# Nanobody recognition of a bacterial single-stranded DNA-binding protein

The target was a bacterial single-stranded DNA-binding protein, from a family that coats exposed DNA during replication and repair. The site lay mostly on β-strands, where a hydrophobic patch was accompanied by several basic side chains and nearby loops.

Target sequence: MYINKAMVYGNLTRDPEMKALPSGQQVTSFSLATNRVWKDKSGAKQESVDYHNIVMFAKLAELAAQYLKKGSAVFIEGRMQTRSWDDPTGKKYRTEIIADTMQFGPRASGATASGGYTQATSSKGSAVPAHEPLETIEYPEEDINPDDIPF

Starting nanobody: EVQLVESGGGLVQPGGSLRLSCAASRFISEFFFMYWVRQAPGKGLEWVSEIDNDDSSTKYPDSVKGRFTISRDNAKNTLYLQMNSLRPEDTAVYYCAAFDIVWDGESVSGFDYRGQGTLVTVSS

Modelled complex:
């Protein structure tokens, strides 16, 4: 049995970038920042940030480009893909999350229609339709701009 | 650096067939998509085939569907375009191309690679 799944909830570091292939296939990419906050033994607050490269295709790519911007909160579920190549300084690696599903973060003002989007299927032949998209897990204490979330 | 080199172009009569090849300087399976585009004299670029390197699915515009077939051989690191039932309007320079996602340390961006092209002429 093999499992390749990634789930991240975080904030976009920049506006998403969408490009159309000559065939009309759309691709959107962006980075998500996820914070980890903890206190050490002395009670001092510690924090680290990890960045995740997100790639999505087709209808999901269109929705991301239309509705997300720098700072938007989003939940992404997908698979990891690691690529490698050689350059003069040695072999290099990059890991991306190829998104299967996307759920917008909750609006700060309390959206009246929490399930206003559903993009469960990727055009890349994801064989498993996502469970019904739901309000994502709320990002604790993070400021969510309600004007950046279309519901 | 990524280099793509096309070959197999030439002069062919209407109704004939031709097979184009594209050799790459790194593994072609590492790209998200590979595709062929063409440019007829005095016209813009037109895509003519696409292969998704994740699941090997293919796409074609109606103008070539049923006549052109894109394929790859990962062992030879080569992309192919089989062109059958060629017509004078297929005359063009054909380019092999690849799409990839590039990380620059801060953001993820799409980037296209393209070869120098090979000329296909379809005429009597």
């Amino acid at each position: 049995m093999y499992i390749n799944k990634a789930m991240v909830y975080g904030n976009l570091t920049r506006d998403p970038e969408m490009k159309a292939l000559p065939s009309g296939q759309q691709v959107t990419s962006f980075s998500l920042a996820t914070n980890r906050v903890w206190k050490d033994k002395s009670g001092a607050k510690q924090e680290s940030v990890d960045y995740h490269n997100i790639v999505m295709f087709a209808k999901l790519a269109e929705l991301a480009a239309q509705y997300l911007k720098k700072g938007s909160a989003v939940f992404i579920e997908g698979r990891m893909q690691t690529r490698s190549w050689d350059d003069p300084t040695g072999k290099k690696y990059r890991t991306e999350i190829i998104a299967d599903t996307m759920q917008f973060g909750p609006r700060a003002s309390g959206a009246t229609a929490s399930g206003g989007y559903t993009q469960a299927t990727s055009s890349k032949g994801s064989a498993v339709p996502a469970h019904e998209p739901l309000e994502t897990i709320e990002y604790p204490e993070e400021d969510i701009n309600p004007d950046d979330i279309p519901f | 650096e990524v280099q793509l080199v096309e070959s197999g172009g030439g002069l062919v009569q209407p109704g004939g067939s031709l097979r184009l090849s594209c050799a790459a300087s790194r593994f072609i399976s590492e790209f998200f998509f590979m595709y062929w585009v063409r440019q007829a004299p005095g016209k813009g670029l037109e895509w003519v085939s696409e292969i998704d390197n994740d699941d090997s699915s293919t796409k074609y515009p109606d103008s070539v569907k049923g006549r052109f077939t894109i394929s790859r051989d990962n062992a030879k690191n080569t992309l192919y375009l089989q062109m059958n039932s060629l017509r004078p309007e297929d005359t063009a320079v054909y380019y092999c191309a690849a799409f990839d996602i590039v990380w620059d340390g801060e953001s993820v961006s799409g980037f296209d690679y393209r070869g120098q092209g090979t000329l296909v002429t379809v005429s009597s």

Every structure and binding outcome here came from prediction, with nothing measured. Numbering is sequential along each chain and follows no antibody scheme.

At the start, binder F32 and F33 in CDR1 and F99 and I101 in CDR3 covered target L21, V27, V55 and F57. Binder D54, D100 and D112 formed salt bridges with target R79, R83 and K19, respectively. Each trial mutated the best nanobody so far, called the parent, and was judged against it.

## Trial 1: F to Y at position 32

Binder F32, which rested against target V55, F57 and I98, became tyrosine. Predicted binding was essentially unchanged, and the parent was kept. Y32 retained V55 and F57, traded I98 for target R83 and hydrogen-bonded to target E96. The shared aromatic ring probably did most of the work, with the hydroxyl adding little.

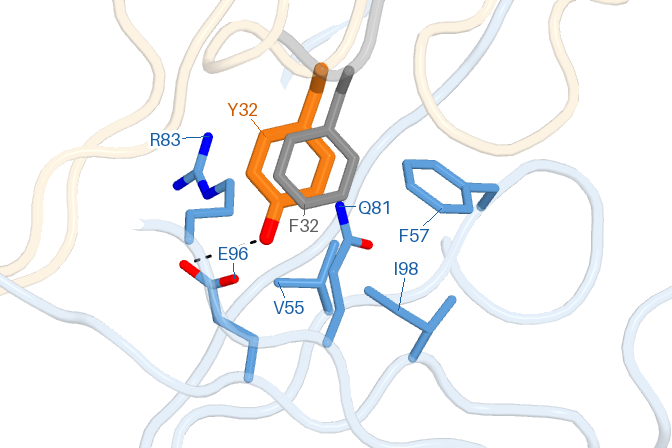
F to Y at position 32, with the old side chain gray, the new one orange and target residues, including V55, F57 and E96, blue. The close-ups each come from a single predicted structure, whose polar contacts are dashed; the text counts only contacts that most of the models share.

## Trial 2: F to I at position 32

The same CDR1 ring, lying on target V55, F57 and I98, was replaced by isoleucine. The result was a predicted loss, and the variant could not be placed reliably. Since tyrosine had been tolerated, this patch appeared to prefer a broad, flat ring to a smaller branched hydrocarbon.

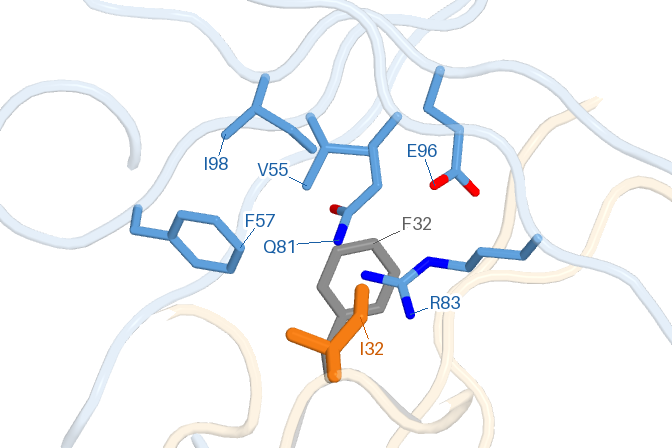
F to I at position 32, near target V55, F57 and I98.

## Trial 3: E to D at position 106

In CDR3, binder E106 only grazed target T13, R14 and S31 before it was shortened to aspartate. The mutation was predicted to improve binding, and the variant became the parent. D106 packed against R14 and formed a salt bridge with it, while binder W103 gained contacts with target S29 and F30 and a backbone hydrogen bond to R94. The shorter side chain may have held its charge in a better position to meet the arginine.

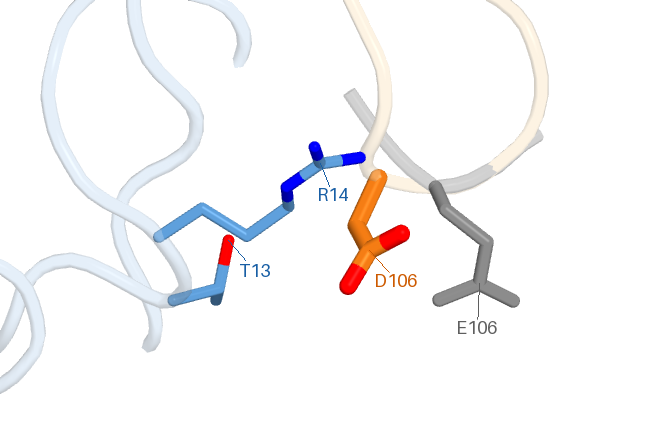
E to D at position 106, beside target T13 and R14.

## Trial 4: W to R at position 103 and S to D at position 107

Two CDR3 residues changed: W103 to arginine and S107 to aspartate. The tryptophan had contacted target S29, F30, N53, R94 and E96, with hydrogen bonds to the last two, whereas the serine had brushed target R14. Predicted binding was weaker. R103 kept only its packing on R94, while D107 lay against R14 and hydrogen-bonded to target T13. Losing the broad indole ring was the likelier cause, although this trial could not separate the mutations.

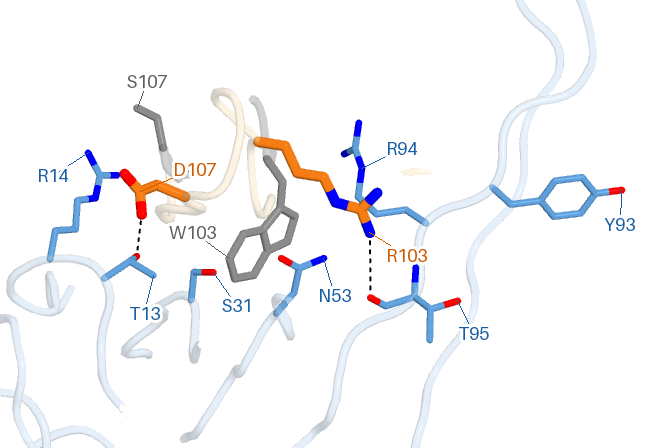
W to R at position 103 and S to D at position 107, with target T13, R14, N53 and R94.

## Trial 5: I to V at position 101 and D to S at position 112

Binder I101, which touched target S29 and V55 and made a backbone hydrogen bond to R83, became valine. Binder D112, only glancing off target L21 in this parent, became serine. The pair was predicted to diminish binding. V101 kept V55 and the hydrogen bond but lost S29, and S112 had no consistent partner. Reduced packing, the removal of an acid from beside a basic site, or both could have been responsible.

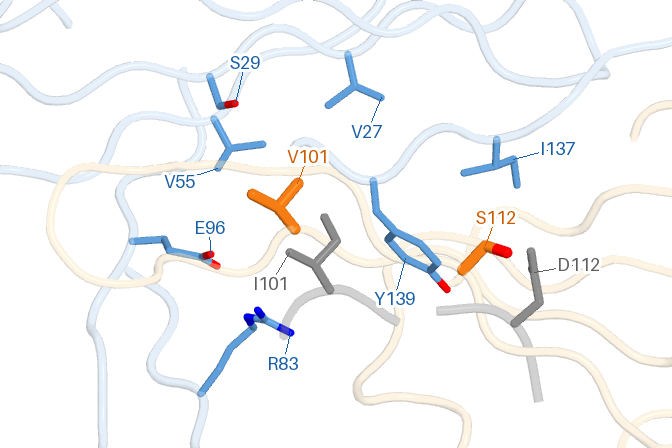
I to V at position 101 and D to S at position 112, with target S29, V55 and R83.

## Trial 6: F to W at position 33

Tryptophan replaced binder F33, which sat against target L21, Q25 and F57. By the model, the variant was less likely to bind. W33 kept those partners and added target V27, but binder F32 lost target I98 and binder W103 lost its packing on target E96. The larger ring may have shifted the fit, although other contacts appeared and the cause remained unclear.

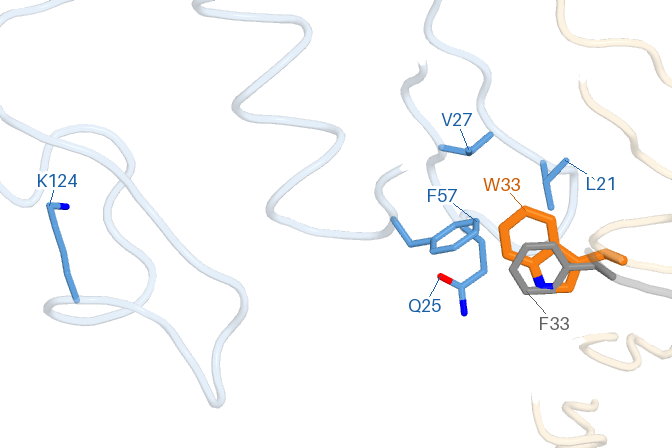
F to W at position 33, among target L21, Q25, V27 and F57.

## Trial 7: E to N at position 30 and F to M at position 99

Binder E30, which made a backbone hydrogen bond to target R83, became asparagine. Binder F99, seated on target K19, L21 and V27, became methionine. A large predicted loss followed, with no dependable model of the complex. A flexible methionine plausibly filled the hydrophobic patch less well than a rigid ring, but neither mutation was tested alone.

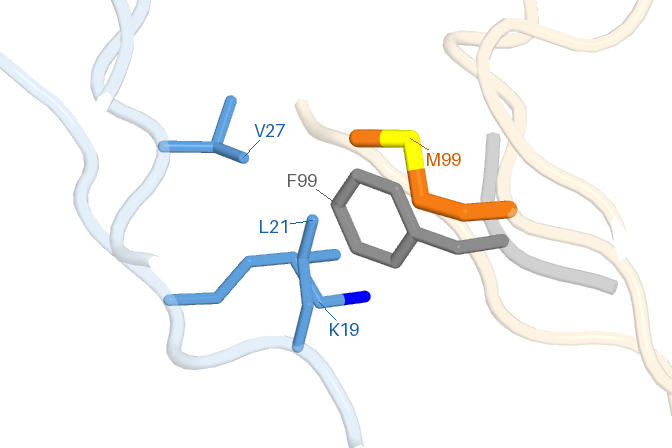
F to M at position 99, with target K19, L21 and V27.

## Trial 8: E to T at position 30 and D to N at position 55

Threonine replaced binder E30, the backbone partner of target R83, and asparagine replaced D55 in CDR2, which scarcely reached target K124. Predicted binding stayed level, so neither mutation was carried forward. T30 preserved the hydrogen bond and also leaned on R83, while N55 made no lasting contact. A bond through the backbone can survive a change of side chain, which may explain the tolerance.

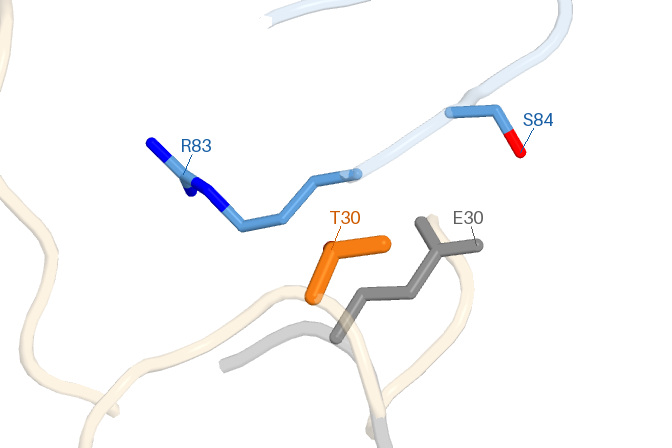
E to T at position 30, beside target R83 and S84.

## Trial 9: E to D at position 50

In CDR2, binder E50 hydrogen-bonded to target S23 and was shortened to aspartate. The variant was about as likely to bind, by the model, and the parent stayed. D50 still reached S23, while CDR3 gained some contacts and lost others. Either acid seemed able to serve this loop serine.

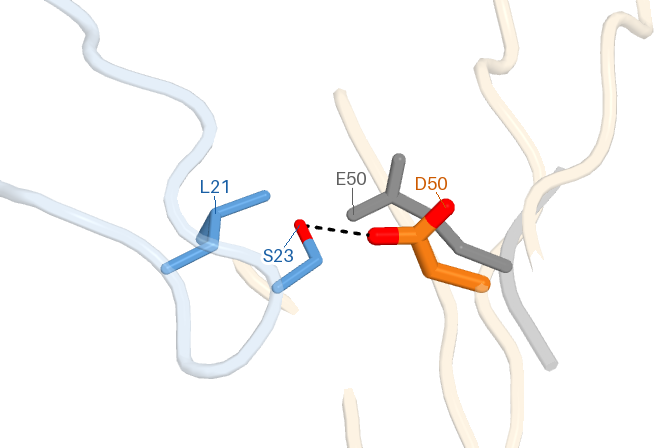
E to D at position 50, near target L21 and S23.

## Trial 10: Y to R at position 35

Binder Y35, which lay against target P22, became arginine. This was predicted to impair binding severely, and no reliable arrangement of the two proteins emerged. Aromatic rings stack well on proline, so arginine probably gave up a matched surface while adding positive charge to a binder facing a basic site.

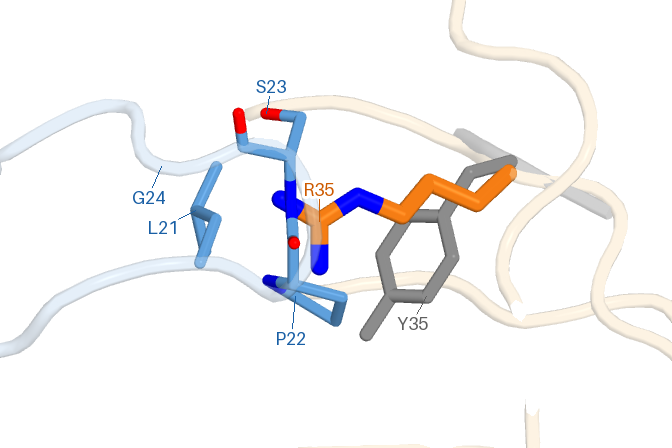
Y to R at position 35, with the variant overlaid on the parent's pose near target L21, P22 and S23.

## Trial 11: W to R at position 103

Binder W103, spanning target S29, F30, N53, R94 and E96, was changed to arginine on its own. Predicted binding was far weaker, and the variant's placement was uncertain. This isolated the importance of the tryptophan, whose replacement may also have been repelled by R94. The milder loss in trial 4 suggested that aspartate at binder position 107 had partly compensated.

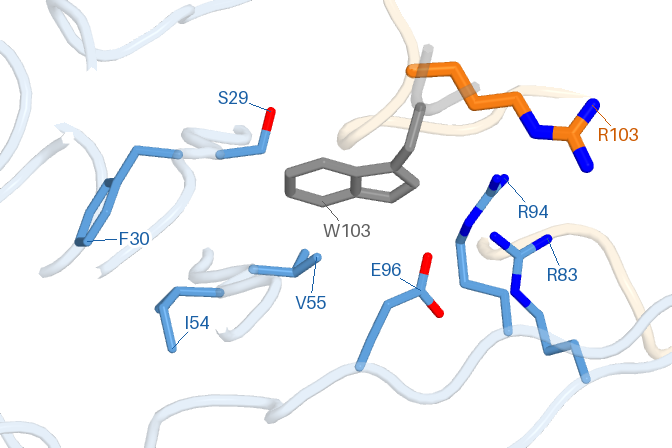
W to R at position 103, with the variant overlaid on the parent's pose near target S29, F30, R94 and E96.

## Trial 12: D to Y at position 106

Tyrosine replaced binder D106, the salt-bridge partner of target R14. The mutation was predicted to diminish binding and left no trustworthy pose. Taken with the earlier glutamate, this suggested that the position favored both a negative charge and a short reach.

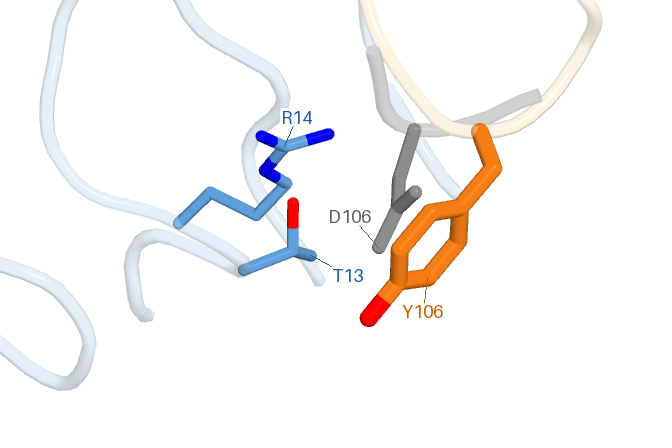
D to Y at position 106, with the variant overlaid on the parent's pose beside target T13 and R14.

## Trial 13: F to M at position 33

Binder F33, in contact with target L21, Q25 and F57, became methionine. The outcome was a predicted loss. M33 retained only L21, and CDR3 lost backbone hydrogen bonds to target K19 and R94. With tryptophan also disfavored, phenylalanine appeared to offer the most suitable size and shape of the three.

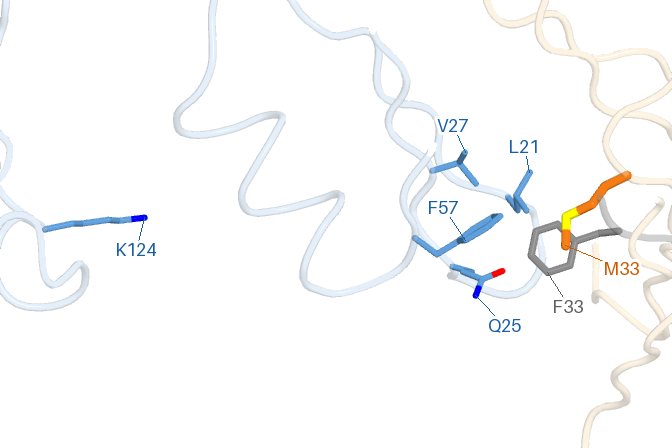
F to M at position 33, among target L21, Q25 and F57.

## Trial 14: E to D at position 30 and D to E at position 54

Binder E30, with its backbone hydrogen bond to target R83, was shortened to aspartate. Binder D54 in CDR2, paired with target R79, was lengthened to glutamate. Together they gave a predicted gain, and both entered the parent. Each kept its interaction, while binder Y35 gained target L21, binder D106 gained target T13, and some other CDR3 packing was lost. The altered lengths may have eased the overall fit, but neither mutation could be credited alone.

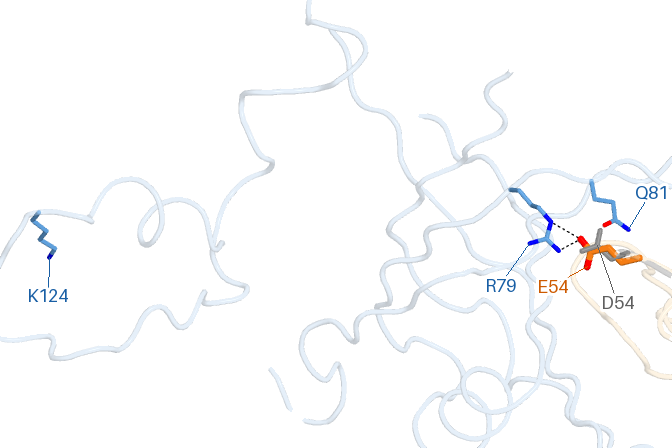
D to E at position 54, with target R79, Q81 and K124.

## Trial 15: G to L at position 110

In CDR3, binder G110 made only marginal contact with target E17 and K19 and was replaced by leucine. The mutation was predicted to boost binding and was carried forward. L110 nestled against target E17, M18 and K19, and binder D112 gained packing on K19. Leucine probably filled space that glycine had left open, since even charged residues offer nonpolar stems to pack against.

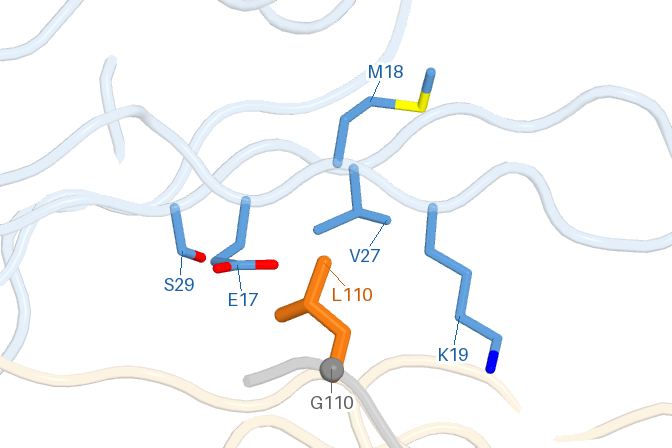
G to L at position 110, beside target E17, M18 and K19.

## Trial 16: R to P at position 26 and F to R at position 99

Binder R26, close to the like charge of target R83, became proline, and binder F99, on target K19, L21 and V27, became arginine. By the model, the variant was far less likely to bind. It adopted a different pose, with P26 skimming target R14 and K70, and R99 hardly reaching target W85. A positive charge on the hydrophobic patch beside K19 was a plausible cause, though proline could also have distorted CDR1.

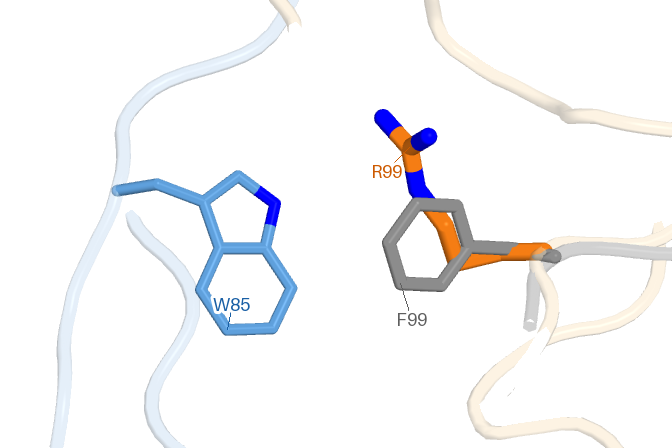
F to R at position 99, with the parent overlaid on the new pose near target W85.

## Trial 17: R to Q at position 26 and Y to W at position 35

Glutamine replaced binder R26 near target R83, and tryptophan replaced binder Y35 on target P22. Predicted binding was much weaker, and the parent was retained. Q26 had no persistent contact, while W35 touched target L21 and P22. These contacts did not explain the loss, which could have come from either mutation.

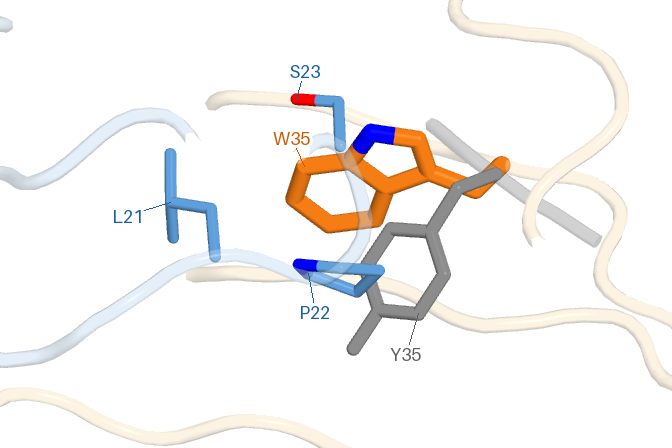
Y to W at position 35, near target L21, P22 and S23.

## The final design

The highest-ranked variant was that of trial 15, carrying E to D at positions 30 and 106, D to E at position 54 and G to L at position 110. Its predicted binding was far stronger than that of the starting nanobody, and its interface was modelled with moderate confidence.

Final nanobody: EVQLVESGGGLVQPGGSLRLSCAASRFISDFFFMYWVRQAPGKGLEWVSEIDNEDSSTKYPDSVKGRFTISRDNAKNTLYLQMNSLRPEDTAVYYCAAFDIVWDGDSVSLFDYRGQGTLVTVSS

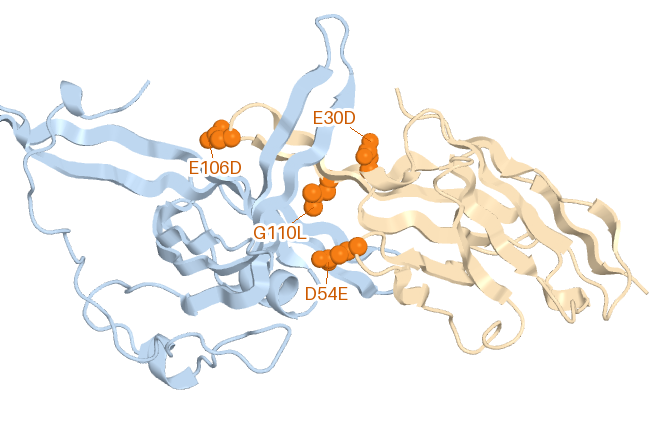
The final complex, with the target pale blue, the binder pale orange and side chains that differ from the start as orange spheres.

## What this target wants from a binder

The predictions favored an aromatic core on the binder: phenylalanine or tyrosine at position 32 over target V55 and F57, phenylalanine at 33 against target L21 and F57, tyrosine at 35 on target P22, and tryptophan at 103 beside target N53 and R94. Binder F99 and I101 also seemed worth keeping, although they were changed only in paired mutations. At position 110, leucine was preferred to glycine along target E17 to K19.

Around this core, the favored design set acids against the target's basic residues: binder E54 with R79, D100 with R83, D112 with K19, and the short D106 with R14. Position 50 accepted either acid, and position 30 tolerated glutamate, aspartate or threonine in the combinations tried.

The predictions argued against replacing core aromatics with arginine or aliphatic side chains, and against assuming that a larger ring or an extra contact would help. Removing the like charge at binder position 26 remained unproven, since it was tried only alongside changes to the aromatic core.